Reading a binder's interface: a helical minibinder against a DUF4116 domain-containing protein from Vibrio

The target here is a DUF4116 domain-containing protein from Vibrio, and the site poses a common problem in binder design. Two of its helices and the loops beside them expose a greasy, partly aromatic surface, and several lysines are scattered around it. A binder must cover the greasy part with side chains of the right size, while giving the charged part either a partner or access to water. The binder is a minibinder of 78 residues, mostly helical. Both the structures and the effects on binding described below are computed; they are plausible, but nobody has measured them.

Target sequence: MYRILPKCLLNQWHYEKLIKLNGVFLKWIPQEMKNYDLCFDALSSDGTLLKYVPNELIDKPMCYEALCRNNNARACVPDSLWDAHCERIIAKKLNGYHCSYI

Starting binder sequence: MSEAELIELFFQVIAEVLIEYLKQRKEDRKIDRKELKKQKREIRKEIKERLEDFREEEISDEDFERILRSIEKIIDEL

Predicted complex (target, then binder):
């Protein structure tokens, strides 16, 4: 009976608003509503939120952003995506530098 | 912000978005009072069921009841 309202009402803009309030909300957003930009925005709040990103969306730019935001995201980076740039990001953060991967 | 407060904010935003949609449809005369009452009941039910997923591990029974009351207040404003 609610099939028209609940399934159609929440859209990408609403989830983007939630993530801008707090990236941790990615944890509770439906998997099918998680797109690349939404997940990337959540990582700006906390890099360890990479663990809530659907595996098929994880790419090197996301891994770099996550590591720049939080060294503990290292545990969340897939081995296949770990590279020398990830190593440089971690090394800079251990030396106290604020990191941007560009 | 505590986990309970984050969960509360999450459901409050969801409730507000859904209620604003219903308010617009009522103002546009796309739904009548009977349908509005029915849709509000269904929103309340869905939110309660979703909030129950958090009950065992993430929020206490006291927080569950408090959050549910805050959501019902939002729904009842329409």
């Amino acid at each position: 009976m609610y099939r028209i309202l609940p399934k159609c009402l929440l859209n990408q803009w609403h989830y983007e608003k939630l993530i801008k309030l707090n990236g941790v909300f990615l944890k509770w957003i439906p998997q099918e509503m998680k797109n690349y930009d939404l997940c990337f925005d959540a990582l700006s709040s906390d890099g360890t939120l990479l663990k809530y990103v659907p595996n098929e969306l994880i790419d090197k730019p996301m891994c770099y952003e996550a590591l720049c935001r939080n060294n503990n995201a290292r545990a969340c980076v897939p081995d296949s995506l770990w590279d020398a740039h990830c190593e440089r990001i971690i090394a800079k953060k251990l030396n106290g530098y604020h990191c941007s991967y560009i | 912000m505590s986990e309970a407060e984050l969960i509360e904010l999450f459901f409050q935003v969801i409730a507000e978005v859904l209620i604003e949609y219903l308010k617009q449809r009522k103002e546009d005369r796309k739904i009548d009072r009977k349908e509005l009452k029915k849709q509000k009941r269904e929103i309340r039910k869905e939110i309660k069921e979703r909030l129950e997923d958090f009950r065992e591990e993430e929020i206490s029974d006291e927080d569950f009841e408090r959050i549910l009351r805050s959501i019902e207040k939002i729904i009842d404003e329409l």

In the starting design, the binder's first helix does most of the work. Its L6, I7, L9 and F10 lie over the target's F25 and W28, with L6 also reaching N22 and F10 also reaching L18. Further along, V13 meets the target's L18, I14 and V17 meet L10, V17 also touches H14, and L18 meets L9. These positions recur every three or four residues, which is how a helix keeps one face toward its partner. From the second helix, F54 adds a contact to W28. At the edge, the binder's E3 and E58 form salt bridges with the target's K27. This is the first working design, and each round is compared with the working design of the moment.

Round 1 combines two substitutions, E3→Q and L6→K. E3 holds the salt bridge to the target's K27, and L6 packs against N22, F25 and W28. The affinity call, a prediction, is down: the pair is worse than the working design, which stays as it is. The model no longer places either new side chain with confidence. A likely reason is that glutamine has no charge to offer K27, while lysine brings a charge to a greasy patch, though the two effects can't be separated here.

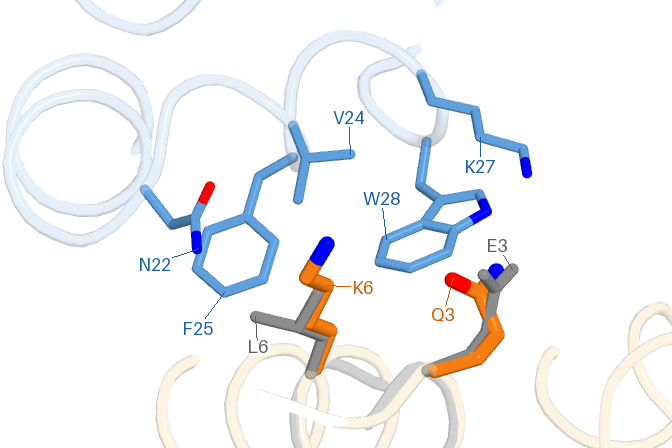
Close-up of E3→Q and L6→K laid onto the earlier design's pose, with the old side chains in gray, the new ones in orange and the target's N22, V24, F25, K27 and W28 in blue. Dashes in these pictures mark polar contacts in a single prediction; a bond that most other predictions lack is treated as absent in the text.

Round 2 pairs F10→M with E42→M. F10 sits against the target's L18, F25 and W28; E42, on the second helix, has no steady contact with the target. Binding with F10→M and E42→M is predicted to worsen, so neither is kept. The interface around both positions becomes uncertain. Methionine is greasy but not aromatic, so it may be a poor stand-in for phenylalanine beside F25 and W28, but the change at E42 could contribute too.

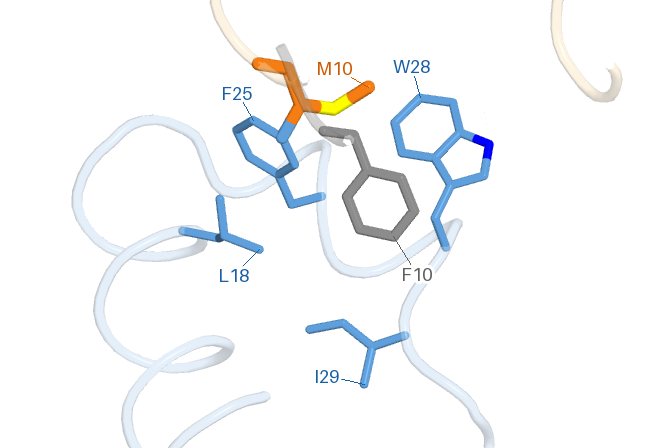
Close-up of F10→M, with the target's L18, F25, W28 and I29.

Round 3 brings together E3→I and L9→K. Again E3 is the partner of the target's K27, and L9 packs on F25. Checked in silico, the pair looks like a binder downgrade, and the working design is unchanged. Neither isoleucine nor lysine settles into a reliable contact. The pair removes a negative charge and adds a positive one near a target surface that already carries lysines, which probably makes the electrostatics less favorable.

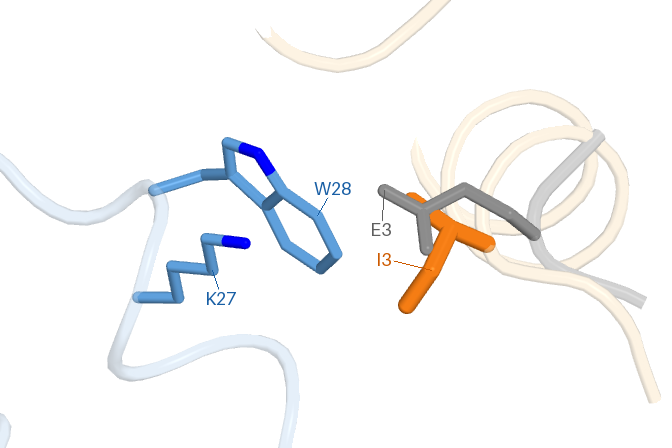
Close-up of E3→I, with the target's K27 and W28.

Round 4 turns to the second helix with E42→D and F54→V. E42 still has no steady contact, while F54 packs on the target's W28. If both are engineered into this binder, the target is predicted to find it a practically unchanged partner, so the working design carries on without them. V54 still packs on W28, and D42 makes only a marginal contact with the target's L5. It seems that a smaller greasy side chain can cover this edge of W28 adequately, at least when E42→D comes with it.

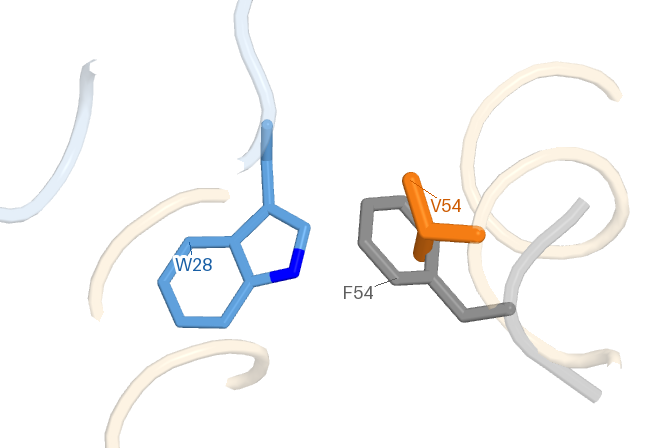
Close-up of F54→V, the old binder laid onto the new pose, with the target's W28.

Round 5 tests L9→E alone. L9 packs on the target's F25. The variant probably binds about as strongly, according to the prediction, and it does not replace the working design. E9 still lies against F25, although elsewhere I14 loses its contact with L10. Glutamate's carbon chain can cover part of an aromatic ring while its charged end stays in water, which may be why the loss of leucine costs so little.

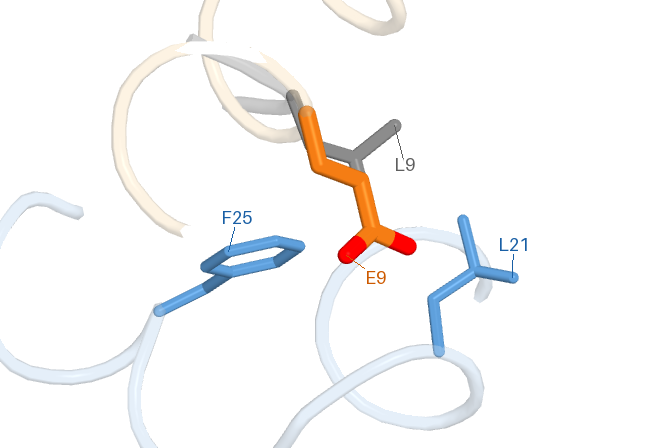
Close-up of L9→E, with the target's L21 and F25.

Round 6 keeps L9→E in play and adds Y21→E. L9 contacts F25 as before, and Y21, near the far end of the first helix's contact face, has no steady contact with the target. Relative to the working design, the double variant may be more potent at binding the target, by prediction, and both substitutions are carried forward. E9 again packs on F25, while E21 gains a hydrogen bond to the target's H14 and packs against it; the whole pose also shifts. Since L9→E alone changes little, the gain probably depends on Y21→E, where a polar side chain now meets a polar partner.

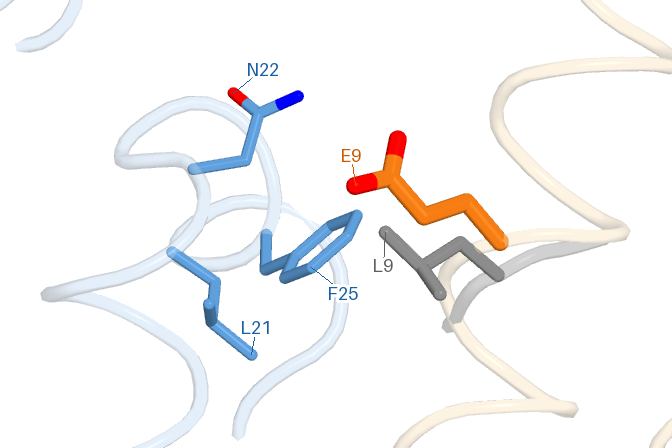
Close-up of L9→E, with the target's L21, N22 and F25.

Round 7 starts from that new design and combines L6→V with F11→K. In the shifted pose L6 packs on the target's V24 and W28; F11 has no steady contact. The affinity call is sharply down: the variant is predicted to be far worse, and the working design stands. Confidence in the placement of both residues is lost. Valine is shorter than leucine and may fill the space beside V24 and W28 poorly, but F11→K could be just as much to blame, perhaps by disturbing the binder itself.

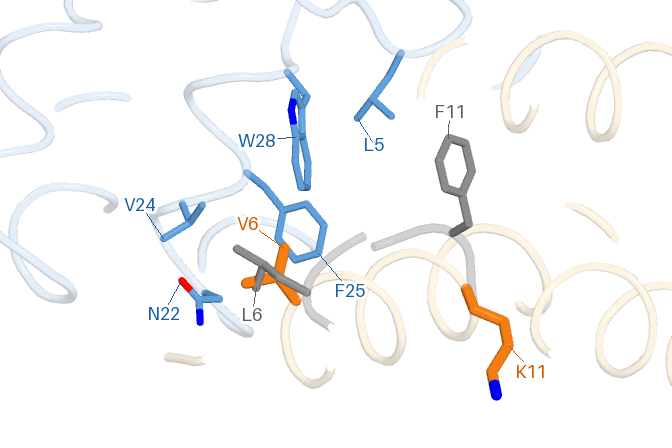
Close-up of L6→V and F11→K, with the target's L5, N22, V24, F25 and W28.

Round 8 is a single substitution on the second helix, D53→G. D53 forms a salt bridge with the target's R3. Binding with D53→G is predicted to improve, and the glycine joins the working design. G53 has no steady contact with the target, so the contacts don't explain the gain; on paper an attraction has simply been lost. It is a useful reminder that a salt bridge seen in a model isn't always worth much, since both charges must give up water to form it.

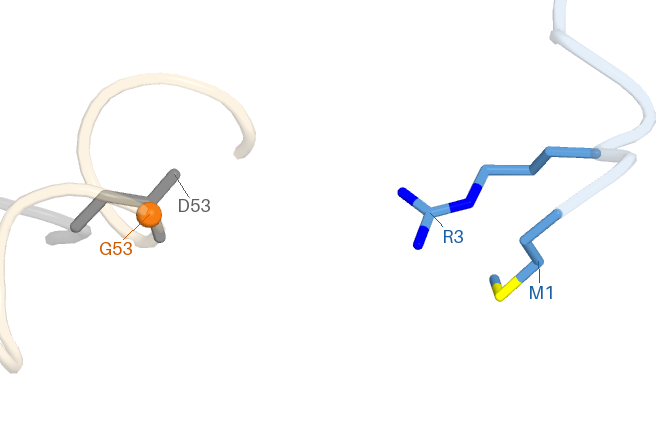
Close-up of D53→G, with the target's M1 and R3.

Round 9 swaps one greasy residue for its isomer, I7→L. I7 packs on the target's W28. Checked in silico, this one looks like a wash, and isoleucine stays. L7 keeps the contact with W28, although nearby L6 loses its contact with V24. The two side chains are equal in size and greasiness, so a similar result is unsurprising.

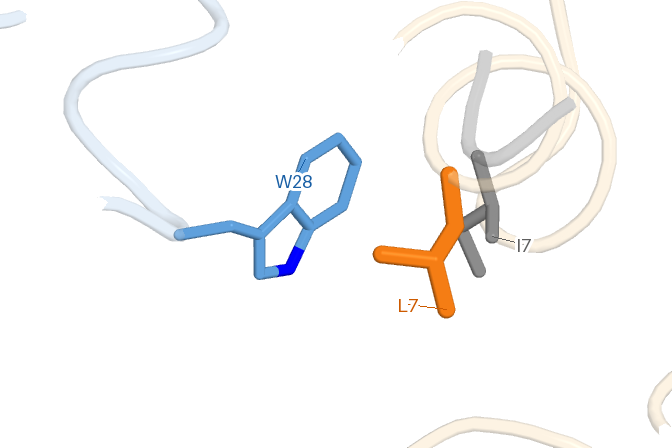
Close-up of I7→L, with the target's W28.

Round 10 places a charge in the middle of the first helix with I14→E. I14 packs on the target's L10 and L18. If I14→E is engineered into this binder, the target is expected to find it a much looser partner, and the substitution is dropped. E14 lies against L9 and L10, L18 of the binder loses its contact with L9, and the pose shifts. The probable cause is the cost of holding a charge among leucines, with no opposite charge nearby in the listed contacts.

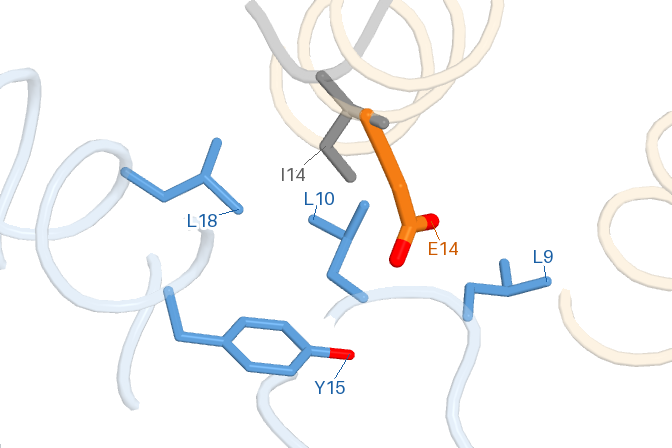
Close-up of I14→E, with the target's L9, L10, Y15 and L18.

Round 11 returns to the phenylalanine at the center of the aromatic patch, with F10→V and E42→A together. F10 packs on the target's L18, F25 and W28, and E42 now makes a faint contact with L9. The double variant probably binds far less strongly, as modelled, so F10 and E42 remain. Neither replacement has a reliable placement. Valine is much smaller than phenylalanine and has no ring, so it likely leaves the patch poorly covered; as with F10→M, though, a change at E42 came along.

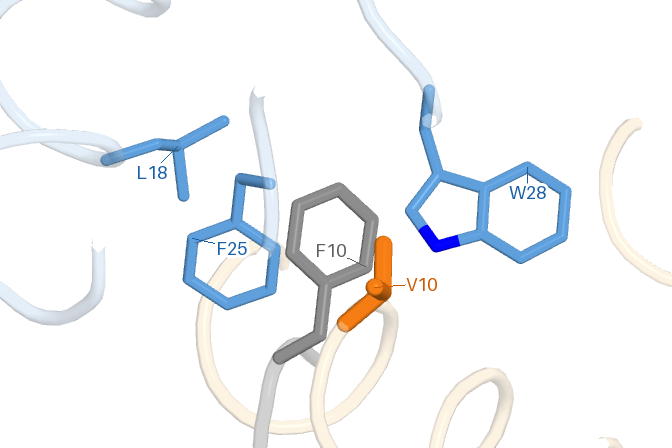
Close-up of F10→V, with the target's L18, F25 and W28.

Round 12 lengthens a side chain with V17→L. In the working design V17 packs on the target's H14 and K17. The substitution may render the binder far more potent at binding the target than the working design, by prediction, and L17 is carried forward. It keeps the contacts to H14 and K17 and adds one to W13. The extra carbon likely lets the side chain cover more greasy surface, including part of a tryptophan.

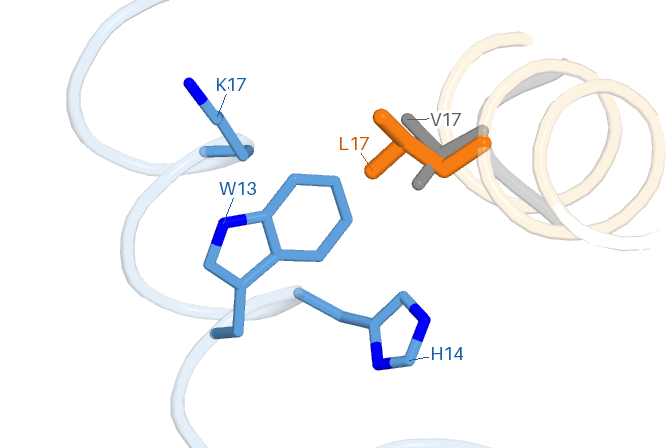
Close-up of V17→L, with the target's W13, H14 and K17.

Round 13 revisits the edge of the site with E3→L on its own. E3 holds its salt bridge to the target's K27. The affinity call is flat: predicted binding is about the same, and E3 stays. L3 gives up the salt bridge but packs on W28. One plausible reading is that greasy contact with W28 roughly repays the lost charge pairing.

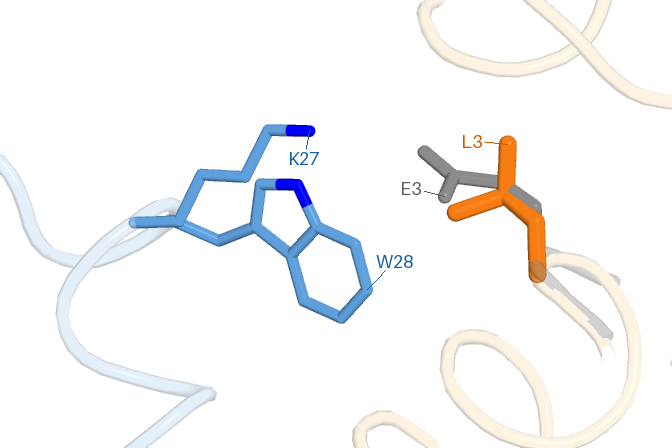
Close-up of E3→L, with the target's K27 and W28.

Round 14 examines R50→V on the second helix. R50 packs on the target's L10, the long carbon part of an arginine being greasy enough for that. Binding with R50→V is predicted to worsen, so arginine is retained. V50 packs on L5 instead of L10. Valine is probably too short to cover what arginine's longer chain covers.

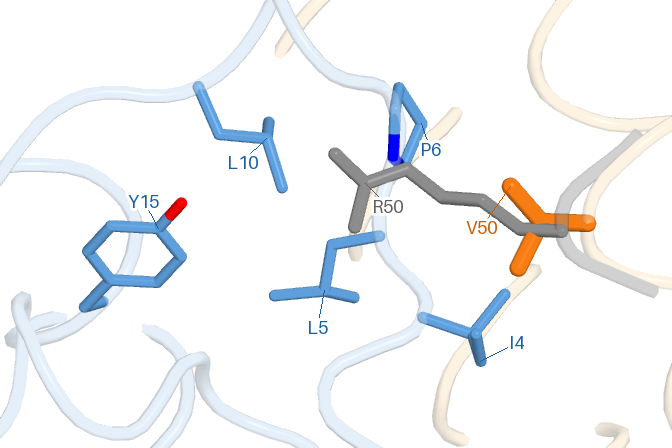
Close-up of R50→V, with the target's I4, L5, P6, L10 and Y15.

Round 15 trims the central position with I14→V. I14 packs on the target's L10 and L18. Checked in silico, I14→V looks like a binder downgrade, and isoleucine remains. V14 still touches both leucines, but the binder's L17 loses its contacts with W13 and H14. The missing carbon may loosen the packing enough to disturb its neighbor.

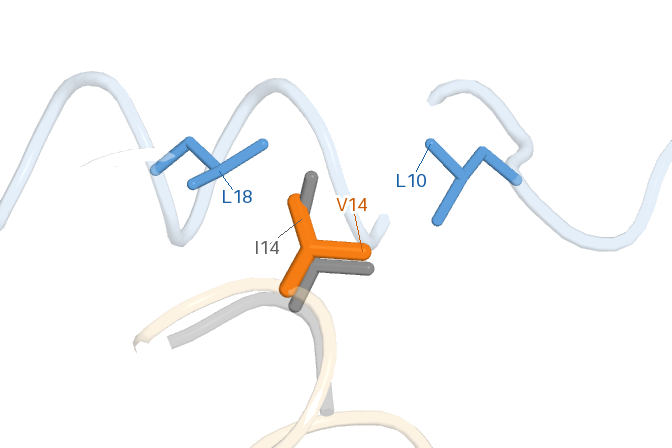
Close-up of I14→V, with the target's L10 and L18.

Round 16 strips a side chain away with L18→G. The binder's L18 packs on the target's L9, L10 and H14. If L18→G is engineered into this binder, the target is predicted to find it a much looser partner, and leucine is kept. G18 barely meets L9, the pose shifts, and both E21's packing on H14 and E46's contact with L9 disappear. Glycine offers no side chain to bury and also makes helices more flexible, so either effect, or both, could be responsible.

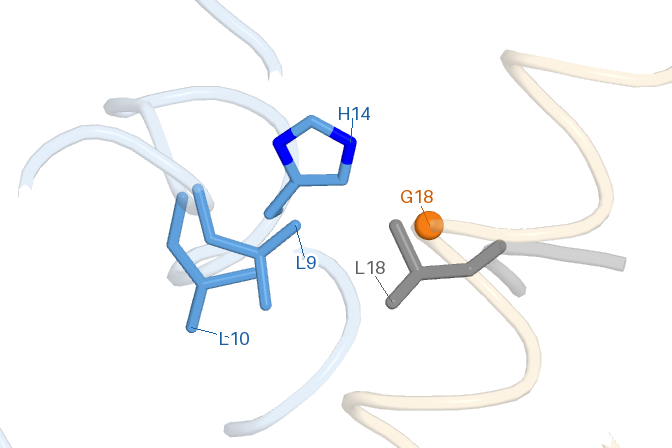
Close-up of L18→G, with the target's L9, L10 and H14.

The best design overall is therefore the one reached with V17→L, which also carries L9→E, Y21→E and D53→G. It is predicted to bind far better than the starting design, and its modelled interface is confident.

Final binder sequence: MSEAELIEEFFQVIAELLIEELKQRKEDRKIDRKELKKQKREIRKEIKERLEGFREEEISDEDFERILRSIEKIIDEL

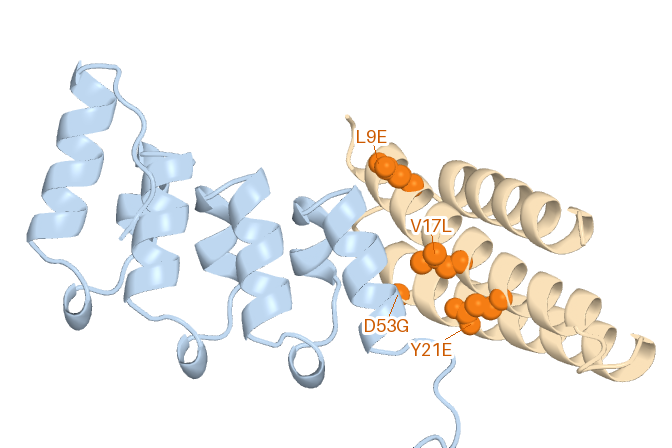
The whole final complex, with the target in pale blue, the binder in pale orange and the side chains that differ from the start as orange spheres.

What does this target want from a binder? The predictions favor a first helix that presents a continuous greasy face. At its center, position 14 wants a full-sized greasy side chain: isoleucine does better than valine, and much better than glutamate. Position 17 favors leucine over valine, reaching W13 as well as H14 and K17, and position 18 needs a real side chain against L9, L10 and H14. Position 10 appears to want phenylalanine against L18, F25 and W28, and position 6 leucine against W28, but their replacements were tested only alongside other substitutions, so those lessons are less certain.

Around this core there is more freedom. Position 7 accepts leucine or isoleucine on W28, and position 9 tolerates glutamate over F25. At position 3, a salt bridge to K27 and a greasy contact with W28 look about equally good. A glutamate at position 21, facing H14, probably helps. On the second helix, arginine at 50 is favored over valine beside L10, valine at 54 seems acceptable against W28, and position 53 does better as glycine than as an aspartate paired with R3, for reasons the contacts don't reveal.

The things to avoid follow from this: charges buried among the target's leucines, shortened side chains at the center of the helix, and, more tentatively, added lysines on a face that meets a lysine-bearing target. It is also unwise to count salt bridges as gains by default. Here the predictions reward well-fitted greasy packing more consistently than charge pairing.